# Helical minibinder variants against Takifugu GADD45 beta b

Target, growth arrest and DNA-damage-inducible, beta b, from Takifugu (possibly one domain of the protein): LDLFLDQVDYFVDLTMTLEDLIGTGNRDKRLDPVSQALEELLVAAQRQDCLTLGVYESAKLMNVDPDSVVLCVLATDEEDEDDIALQIHFTLLQAFCCDNDVNILRLSGMRRLTQLLEDDAGVGTEPRDLHCILVTNPPVQPLQCQALQHVSSFCQESRGQNQWVPCLELQDR

Starting binder, 71 residues: GDDDDEALRRIRREIKALFRIYLRIMEDNGDDDEDYEEALEEVLEEFEEAAEELMRIKTERMRRRRRRRRR

Predicted complex (target, then binder):
């Protein structure tokens, strides 16, 4: 009986740390620079008015002018897993991006994402739909951000490994 | 070959048509409407079949390109 309780405590401790170890100990550290580049890209794009936010607004832009889109970001948390309509939206957006050769990735870390794109802290803004974010490159004033090349190369390299929609995680800071 | 190219063009046209239907479902939106989610599921089913076939063709073309570049 005492041995059984010791085994249960050991397994609980192992399982709780396993998720953390996957996130910290066994992480592919090559992804840290890509996640940092993605953060830089999103901040620069927002500053330069090169972001489109929201599932509907993003689908609208992709239907009209998919060539202007240089990156599509699909962001979720665990609580979104039960949202069937959102999963349908994501599947359709993923397939459309892959058909039009638009770079696309999935992103976790919605708390960091919200903080990162915070423009005016608490100034009367309505909630924004951050589940789909498009980064655009207008022909008149193209987006100026060196991090775009890093993120784009990551997406293309992942595609060559048959990972058409790679996953990144934004880390809390 | 040539048969793959024609299949790819046909699938791309189908995907574009389905995406326009998807957009109309959202524009006509009744987010509170049971018919809205049902319409999304119907278009998704057709979209998934086309997208899976497209992805299969694109992946095979990438593998052929890599083999040729290695000599």
């Amino acid at each position: 009986l005492d041995l059984f309780l010791d085994q249960v405590d050991y397994f609980v401790d192992l399982t709780m740390t396993l998720e953390d170890l996957i996130g910290t100990g066994n992480r592919d550290k090559r992804l840290d620079p890509v996640s940092q580049a993605l953060e830089e890209l999103l901040v620069a794009a927002q500053r330069q008015d090169c972001l489109t936010l929201g599932v509907y607004e993003s689908a609208k832009l992709m239907n009209v002018d998919p060539d202007s889109v240089v990156l599509c970001v699909l962001a979720t948390d665990e609580e979104d897993e039960d949202d069937i309509a959102l999963q349908i939206h994501f599947t359709l957006l993923q397939a459309f991006c892959c058909d039009n050769d638009v770079n696309i990735l999935r992103l976790s870390g919605m708390r960091r994402l919200t903080q990162l794109l915070e423009d005016d802290a608490g100034v009367g803004t309505e909630p924004r739909d951050l589940h789909c974010i498009l980064v655009t490159n207008p022909p008149v004033q193209p987006l100026q951000c060196q991090a775009l090349q890093h993120v784009s190369s990551f997406c293309q390299e992942s595609r060559g490994q048959n990972q058409w929609v790679p996953c990144l995680e934004l880390q809390d800071r | 070959g040539d048969d793959d190219d024609e299949a790819l063009r046909r699938i791309r046209r189908e995907i574009k048509a389905l995406f326009r239907i998807y957009l109309r479902i959202m524009e006509d939106n009744g987010d509170d409407d049971e018919d809205y989610e049902e319409a999304l599921e119907e278009v998704l089913e057709e979209f998934e079949e086309a997208a899976e076939e497209l992805m299969r063709i694109k992946t095979e073309r990438m593998r052929r390109r890599r083999r040729r570049r290695r000599r």

The site was a helical surface of the target. Tyr56, Ala59, Lys60 and Asn63 formed one side, while the other ran from Ile88 and His89 through Thr91, Leu92, Ala95 and Phe96 to the acidic Asp99. The binder laid two helices across it, the far end of helix 2 reaching the target's Gly160 and Trp164. All structures and binding effects described here were computed, and none was measured.

## The two ends of the interface

The first variant was M26I+R66L. In helix 1, Met26 lay against the target's Tyr56 and His89, while Arg66, late in helix 2, hydrogen-bonded to the backbone of the target's Gly160. The pair came out behind the starting design in the prediction. Ile26 kept Tyr56 but lost His89, Leu66 found no lasting partner, and the binder's Leu44 slipped off the target's Leu92. A shorter, branched side chain may be unable to span the gap that methionine bridged.

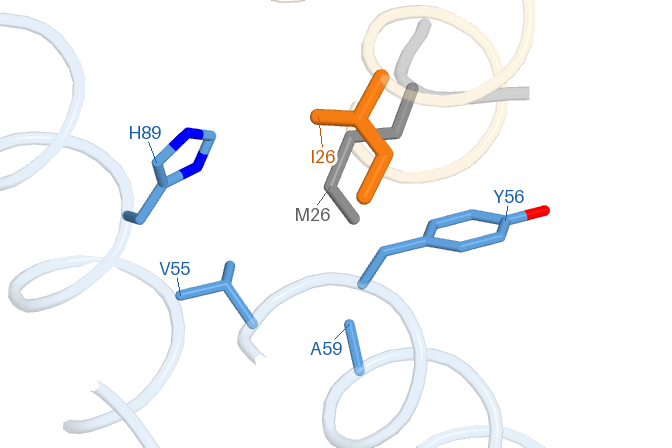
M26I near the target's Tyr56 and His89, with the old side chain gray, the new one orange and target residues blue. Each close-up shows one of several predicted models, with close polar atoms joined by dashes; the text goes by what most predictions agree on, which may be fewer bonds.

L54M+R66A altered Leu54, which rested against the target's Asp99, and again replaced the arginine bonded to Gly160. This was predicted to be tolerated, with no clear gain, so the starting design stayed. Met54 touched the target's Cys98 as well as Asp99, and Ala66 made no stable contact. The Gly160 bond looked dispensable, which pointed toward position 26 as the earlier problem.

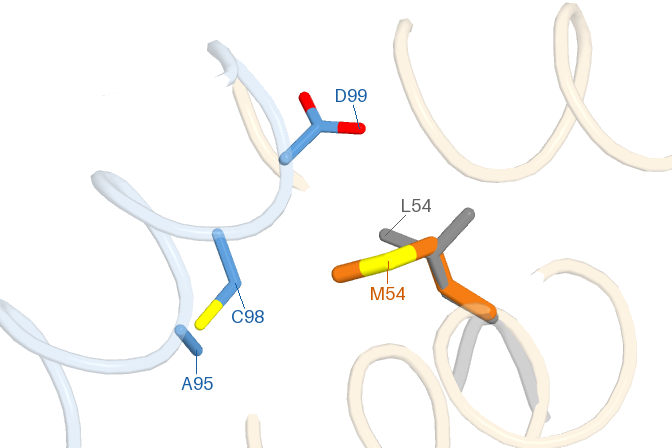
L54M by the target's Ala95, Cys98 and Asp99, with the old binder superimposed on the new pose.

L54K+M62R put positive charges in place of Leu54, beside the target's Asp99, and Met62, against its Trp164. The variant came out ahead in the prediction and became the best design so far, carrying both changes forward. Lys54 formed a salt bridge with Asp99, and Arg62 had no steady partner. The pose shifted: the binder's Met55 left the target's Cys98 and Trp164, and its Lys58 lost a hydrogen bond to the Cys98 backbone. Pairing the carboxylate with a charge plausibly outweighed those losses, although neither change was tested alone.

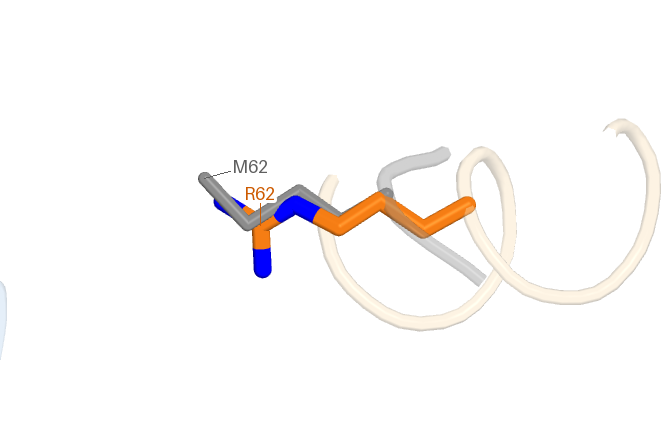
M62R, with the old binder superimposed on the new pose and no target residue near enough to draw.

## The middle of the two helices

In Y36R+L44I, both changes fell in helix 2. Tyr36 had been hydrogen-bonding to the target's His89, and Leu44 covered its Ile88, Thr91 and Leu92. The combination was predicted to be severely damaging. No reliable binding pose emerged, so new contacts could not be read. Arginine may have been a poor partner for the histidine, or isoleucine's earlier branch may have spoiled the fit.

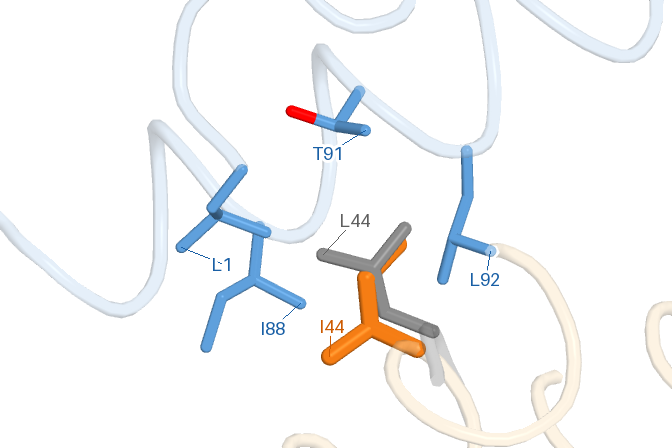
L44I beside the target's Ile88, Thr91 and Leu92.

F19L+L23A shrank two neighbours on helix 1. Phe19 sat among the target's Ala59, Asn63 and Phe96, and Leu23 met its Tyr56, Ala59, Lys60 and Asn63. In the prediction, this variant fell far behind the best design so far and could not be placed with confidence. Removing bulk from adjacent turns probably left too little hydrophobic surface to seat the helix.

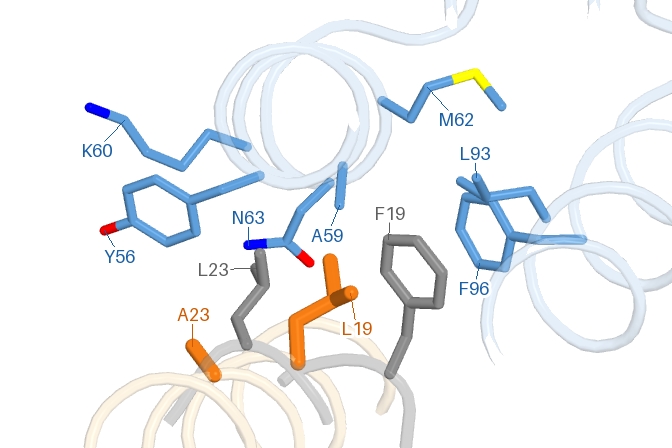
F19L+L23A superimposed on the earlier pose, among target residues including Tyr56, Ala59, Asn63 and Phe96.

F19N+E52S exchanged the same phenylalanine for a small amide and replaced Glu52, which had no regular contact with the target. The predicted damage was large, and the binding position became uncertain. Since Glu52 contributed little to the interface, the loss of the ring next to the target's Phe96 was the likelier cause.

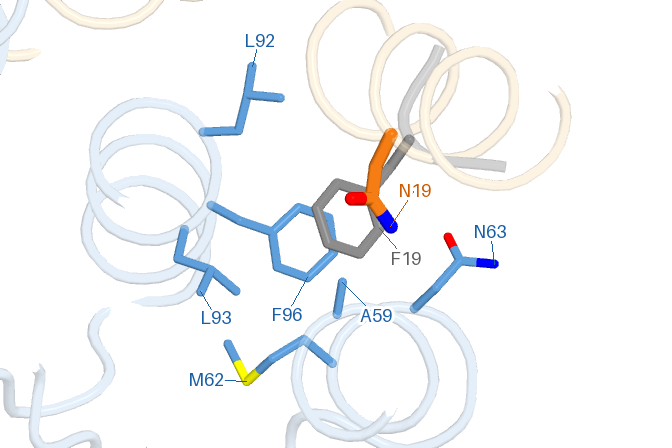
F19N near the target's Ala59, Asn63 and Phe96.

A longer amide took the place of that ring in F19Q+A51L, which also enlarged Ala51, a helix 2 residue without a stable target partner. This came out far behind in the prediction, with no dependable pose. Glutamine has more reach than asparagine but presumably could not replace a flat, nonpolar face. Any effect of Leu51 remained hidden.

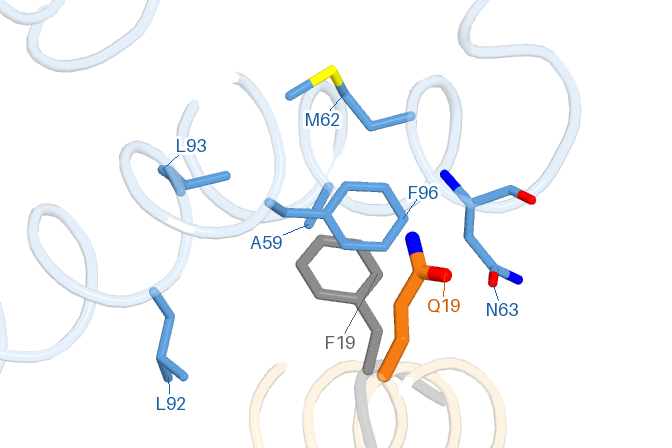
F19Q superimposed on the earlier pose, near the target's Ala59, Asn63 and Phe96.

## Helix 1 and the patch around His89

I15L+M26L introduced leucine twice. Ile15 had only grazed the target's Phe96 and Asp99, whereas Met26 bridged its Tyr56 and His89. The changes were predicted to be damaging. Leu15 had no persistent contact, Leu26 reached only Tyr56, and the binder's Glu27 lost its hydrogen bond to that tyrosine. Both branched replacements at position 26 had now given up His89, suggesting that methionine's length and flexibility mattered.

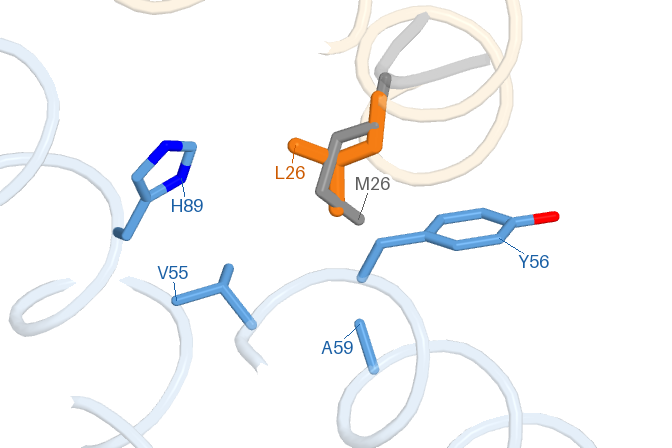
M26L beside the target's Tyr56 and His89.

F19R+L40N made a position on each helix polar: Phe19, by the target's Ala59, Asn63 and Phe96, and Leu40, over its Ala85, Ile88 and His89. The prediction put this variant far behind and yielded no trustworthy complex. Burying a charge or an amide costs favorable interactions with water, and these largely nonpolar patches probably offered little in return.

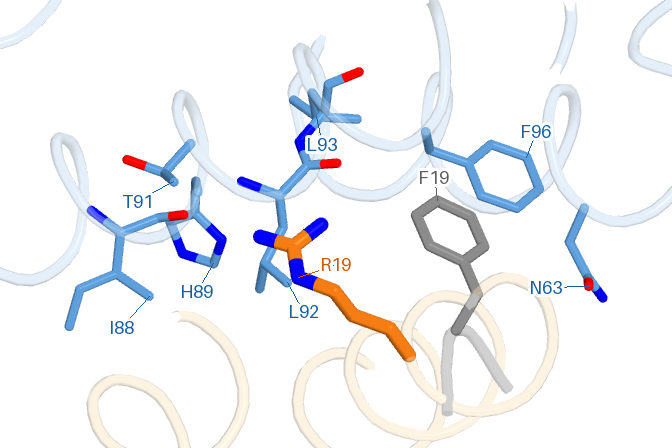
F19R superimposed on the earlier pose, near the target's Asn63, Leu92, Leu93 and Phe96.

L23F+L40M kept both positions hydrophobic. Leu23 had lain along the target's Tyr56, Ala59, Lys60 and Asn63, and Leu40 on its Ala85, Ile88 and His89. Heavy damage was predicted. Phe23 lost Asn63, and Met40 only skimmed Ile88, His89 and Leu92. The pose moved, breaking the hydrogen bonds from the binder's Glu27 to Tyr56 and from its Tyr36 to His89. Added contacts with the target's Leu93 and Asp99 did not compensate, so shape seemed to matter as well as hydrophobicity.

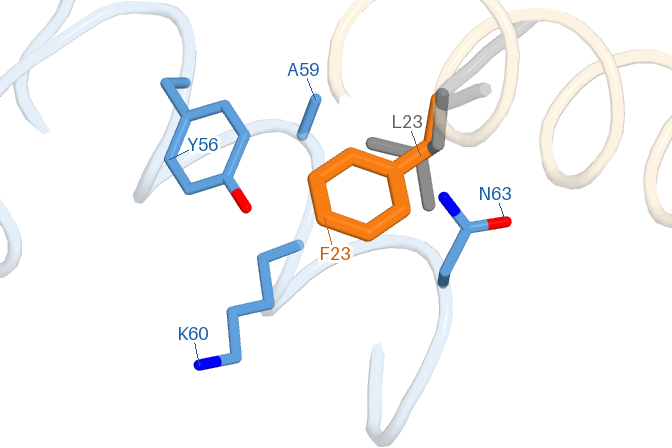
L23F against the target's Tyr56, Ala59, Lys60 and Asn63.

F19N+E27M revisited asparagine in place of the Phe19 ring and replaced Glu27, which touched and hydrogen-bonded to the target's Tyr56. It came out far behind in the prediction, without a credible pose. Asn19 had now fared badly with two different partners, strengthening the case against it while leaving Met27 hard to judge.

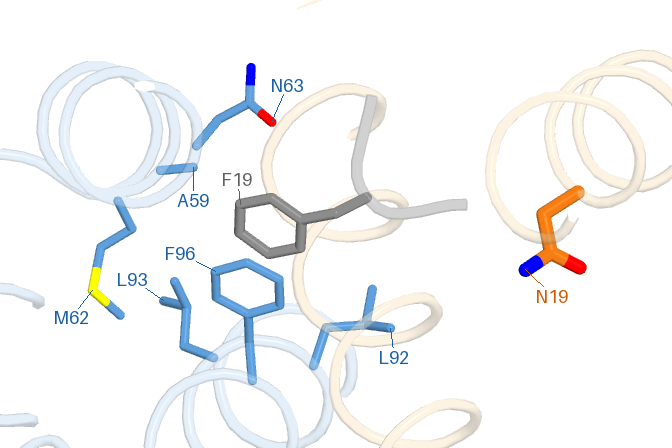
F19N superimposed on the earlier pose, beside the target's Ala59, Asn63 and Phe96.

L23F+L44K enlarged the leucine facing the target's Tyr56, Ala59, Lys60 and Asn63, and charged the one covering its Ile88, Thr91 and Leu92. This pairing was predicted to be damaging. Phe23 again lacked Asn63, and Lys44 held Ile88 and Thr91 but not Leu92. The binder's Glu27 left Tyr56 entirely and its Leu40 left Ala85, despite gains at the target's Leu93 and Asp99. Both Phe23 variants disturbed Glu27, hinting that the ring was too bulky, while lysine's hydrocarbon stem may have partly substituted for leucine.

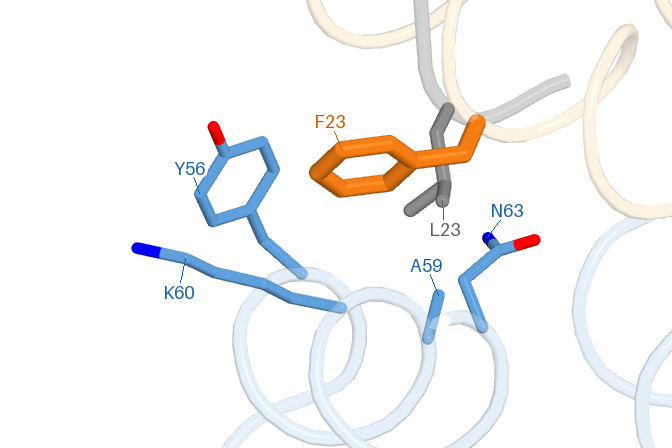
L23F with the target's Tyr56, Ala59, Lys60 and Asn63 around it.

L40H+E41H placed histidines side by side on helix 2. Leu40 had covered the target's Ala85, Ile88 and His89, and Glu41 merely brushed its Ile84 and Ile88. The variant landed far behind in the prediction, its placement unresolved. A rigid, polar ring probably fitted poorly in Leu40's place, though His41 could have contributed.

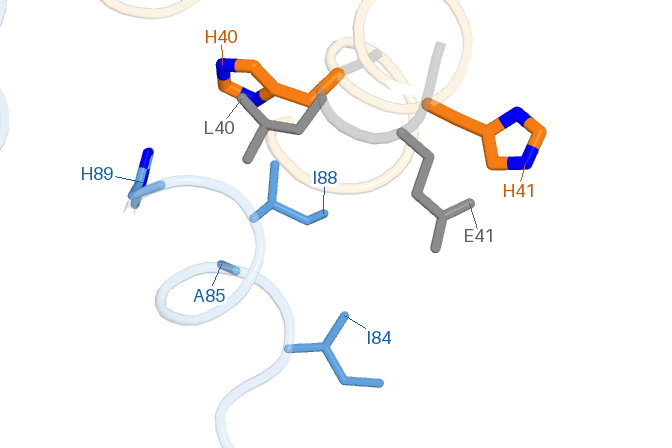
L40H+E41H near the target's Ile84, Ala85, Ile88 and His89.

## The rim at Asn63 and Asp99

K16R+A51R changed a residue on each helix, neither of which had a consistent contact with the target. The pair was predicted to be advantageous, and both arginines were retained in the new best design so far. Arg16 hydrogen-bonded to the backbone of the target's Asn63 and leaned on its Phe96. Arg51 lay over the target's Ala95 and formed a salt bridge with Asp99, while the binder's Met55 picked up the target's Tyr10. Arginine likely suited this rim because its stem can cover nonpolar surface while its tip reaches an oxygen. The gain could not be divided between the two.

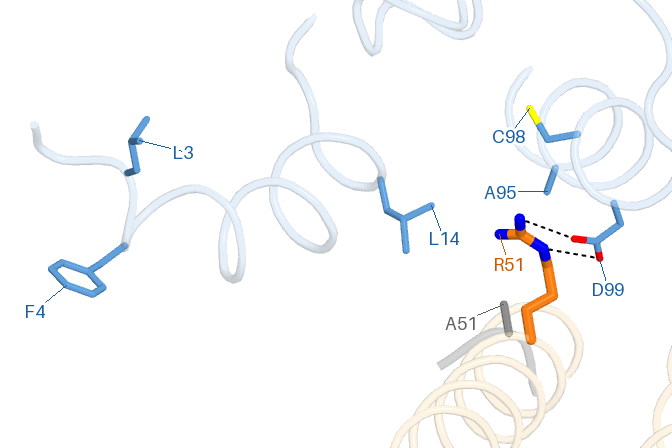
A51R near the target's Ala95, Cys98 and Asp99.

I15L+L23V altered Ile15, in faint contact with the target's Asp99, and shortened Leu23, which met its Tyr56, Ala59, Lys60 and Asn63. The result came out ahead in the prediction, and both changes passed into the best design so far. Leu15 still just grazed Asp99. Val23 kept Ala59, Lys60 and Asn63 but gave up Tyr56, and the binder's Glu27 lost its hydrogen bond to that residue. These contacts did not explain the gain. They did suggest that the Glu27 bond was expendable, and that Leu15 had not been the main liability in I15L+M26L.

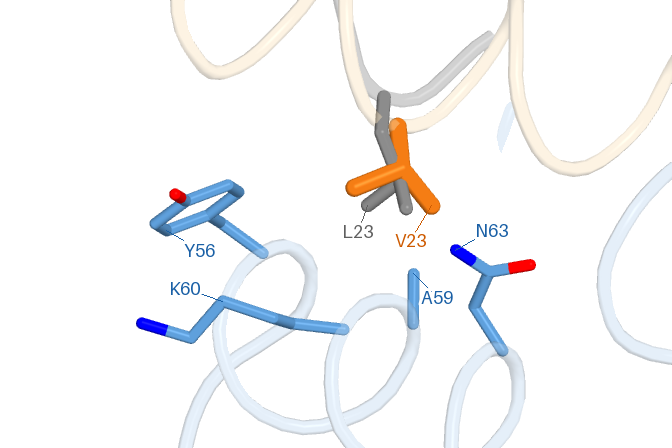
L23V beside the target's Tyr56, Ala59, Lys60 and Asn63.

## The surface around Leu92

L44E+E48P replaced the leucine lying across the target's Ile88, Thr91 and Leu92, along with a glutamate that lightly touched Thr91. The changes were predicted to be highly damaging, and no convincing pose remained. Either could have been responsible: a carboxylate is costly to bury on a hydrophobic patch, and proline tends to disrupt a helix.

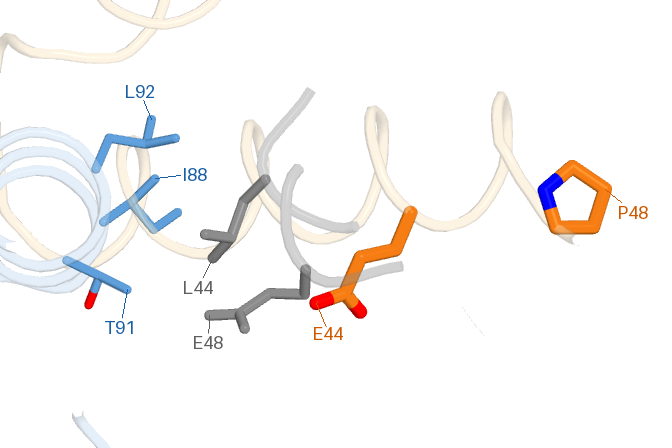
L44E+E48P superimposed on the earlier pose, by the target's Ile88, Thr91 and Leu92.

V43W+R51W brought two large rings into helix 2. Val43 had scarcely reached the target's Leu92, while Arg51 covered its Ala95 and paired with Asp99. The prediction left this variant far behind. Trp43 met Leu92, and Trp51 met the target's Phe4 and Ala95, but the salt bridge was gone. In the shifted pose, the binder's Arg12 gained the Asp99 backbone and its Glu48 gained Phe4, while its Leu40 lost the target's His89 and its Leu44 lost Thr91. The extra bulk may have levered the helix out of position.

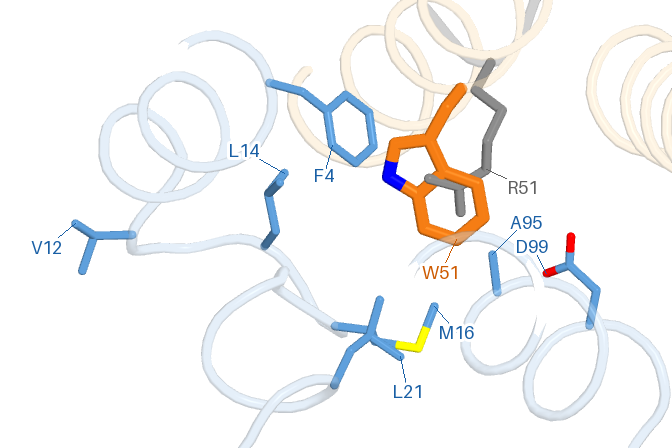
R51W among target residues including Phe4, Ala95 and Asp99.

F19A+Y22F removed the ring that met the target's Ala59, Asn63 and Phe96, and took the hydroxyl from Tyr22, which hydrogen-bonded to its His89 and lay against His89 and Leu92. This was predicted to be strongly damaging. Ala19 touched Phe96 and made a backbone hydrogen bond to Asn63. Phe22 added Ala59 and Phe96 but could no longer bond to His89. The pose shifted, Arg16 lost its target contacts, and Val23 left Asn63. The binder's Tyr36 settled against Ala85 and His89, while its Asp32 approached the target's like-charged Asp83. The binder seemed to have moved to fill the vacancy, at the rim's expense.

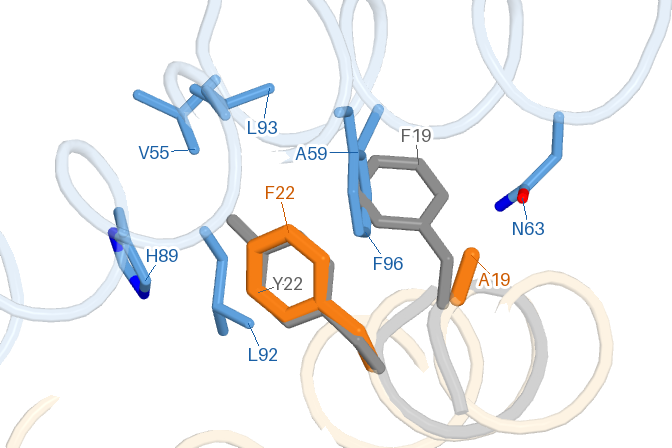
F19A+Y22F near the target's Ala59, Asn63, His89, Leu92 and Phe96.

## The resulting interface

The best design overall carried I15L+K16R+L23V+A51R+L54K+M62R. It came out far ahead of the start in the prediction, with a confidently modelled interface.

Its sequence: GDDDDEALRRIRRELRALFRIYVRIMEDNGDDDEDYEEALEEVLEEFEEAREEKMRIKTERRRRRRRRRRR

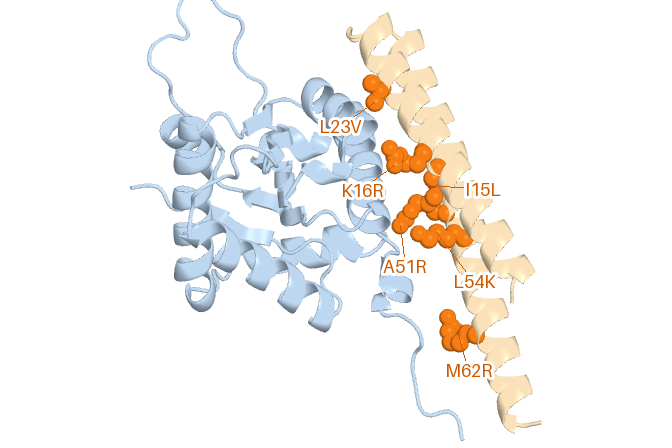
The whole final complex, with the target pale blue, the binder pale orange and side chains that differ from the start as orange spheres.

The predictions favored a closely fitted hydrophobic centre. On binder helix 1, that meant Phe19 against the target's Ala59, Asn63 and Phe96, a modest aliphatic residue such as valine at position 23, and Met26 spanning the target's Tyr56 and His89. On helix 2, Leu40, Leu44 and Phe47 covered the target's strip from Ile88 to Ala95, though Phe47 was never varied. The binder's Tyr22 and Tyr36 supplied hydrogen bonds to His89.

At the rim, the predictions favored long, positive side chains: Arg51 and Lys54 for the target's Asp99, and Arg16 for its Asn63 backbone and Phe96. Contacts with the target's Gly160 and Trp164 appeared optional.

They disfavored every replacement tried for the binder's Phe19, Leu40 and Leu44, as well as branched residues at 26, phenylalanine at 23, and the tryptophan pair at 43 and 51. Because changes always came in pairs, these preferences were best supported where several variants agreed, above all at Phe19.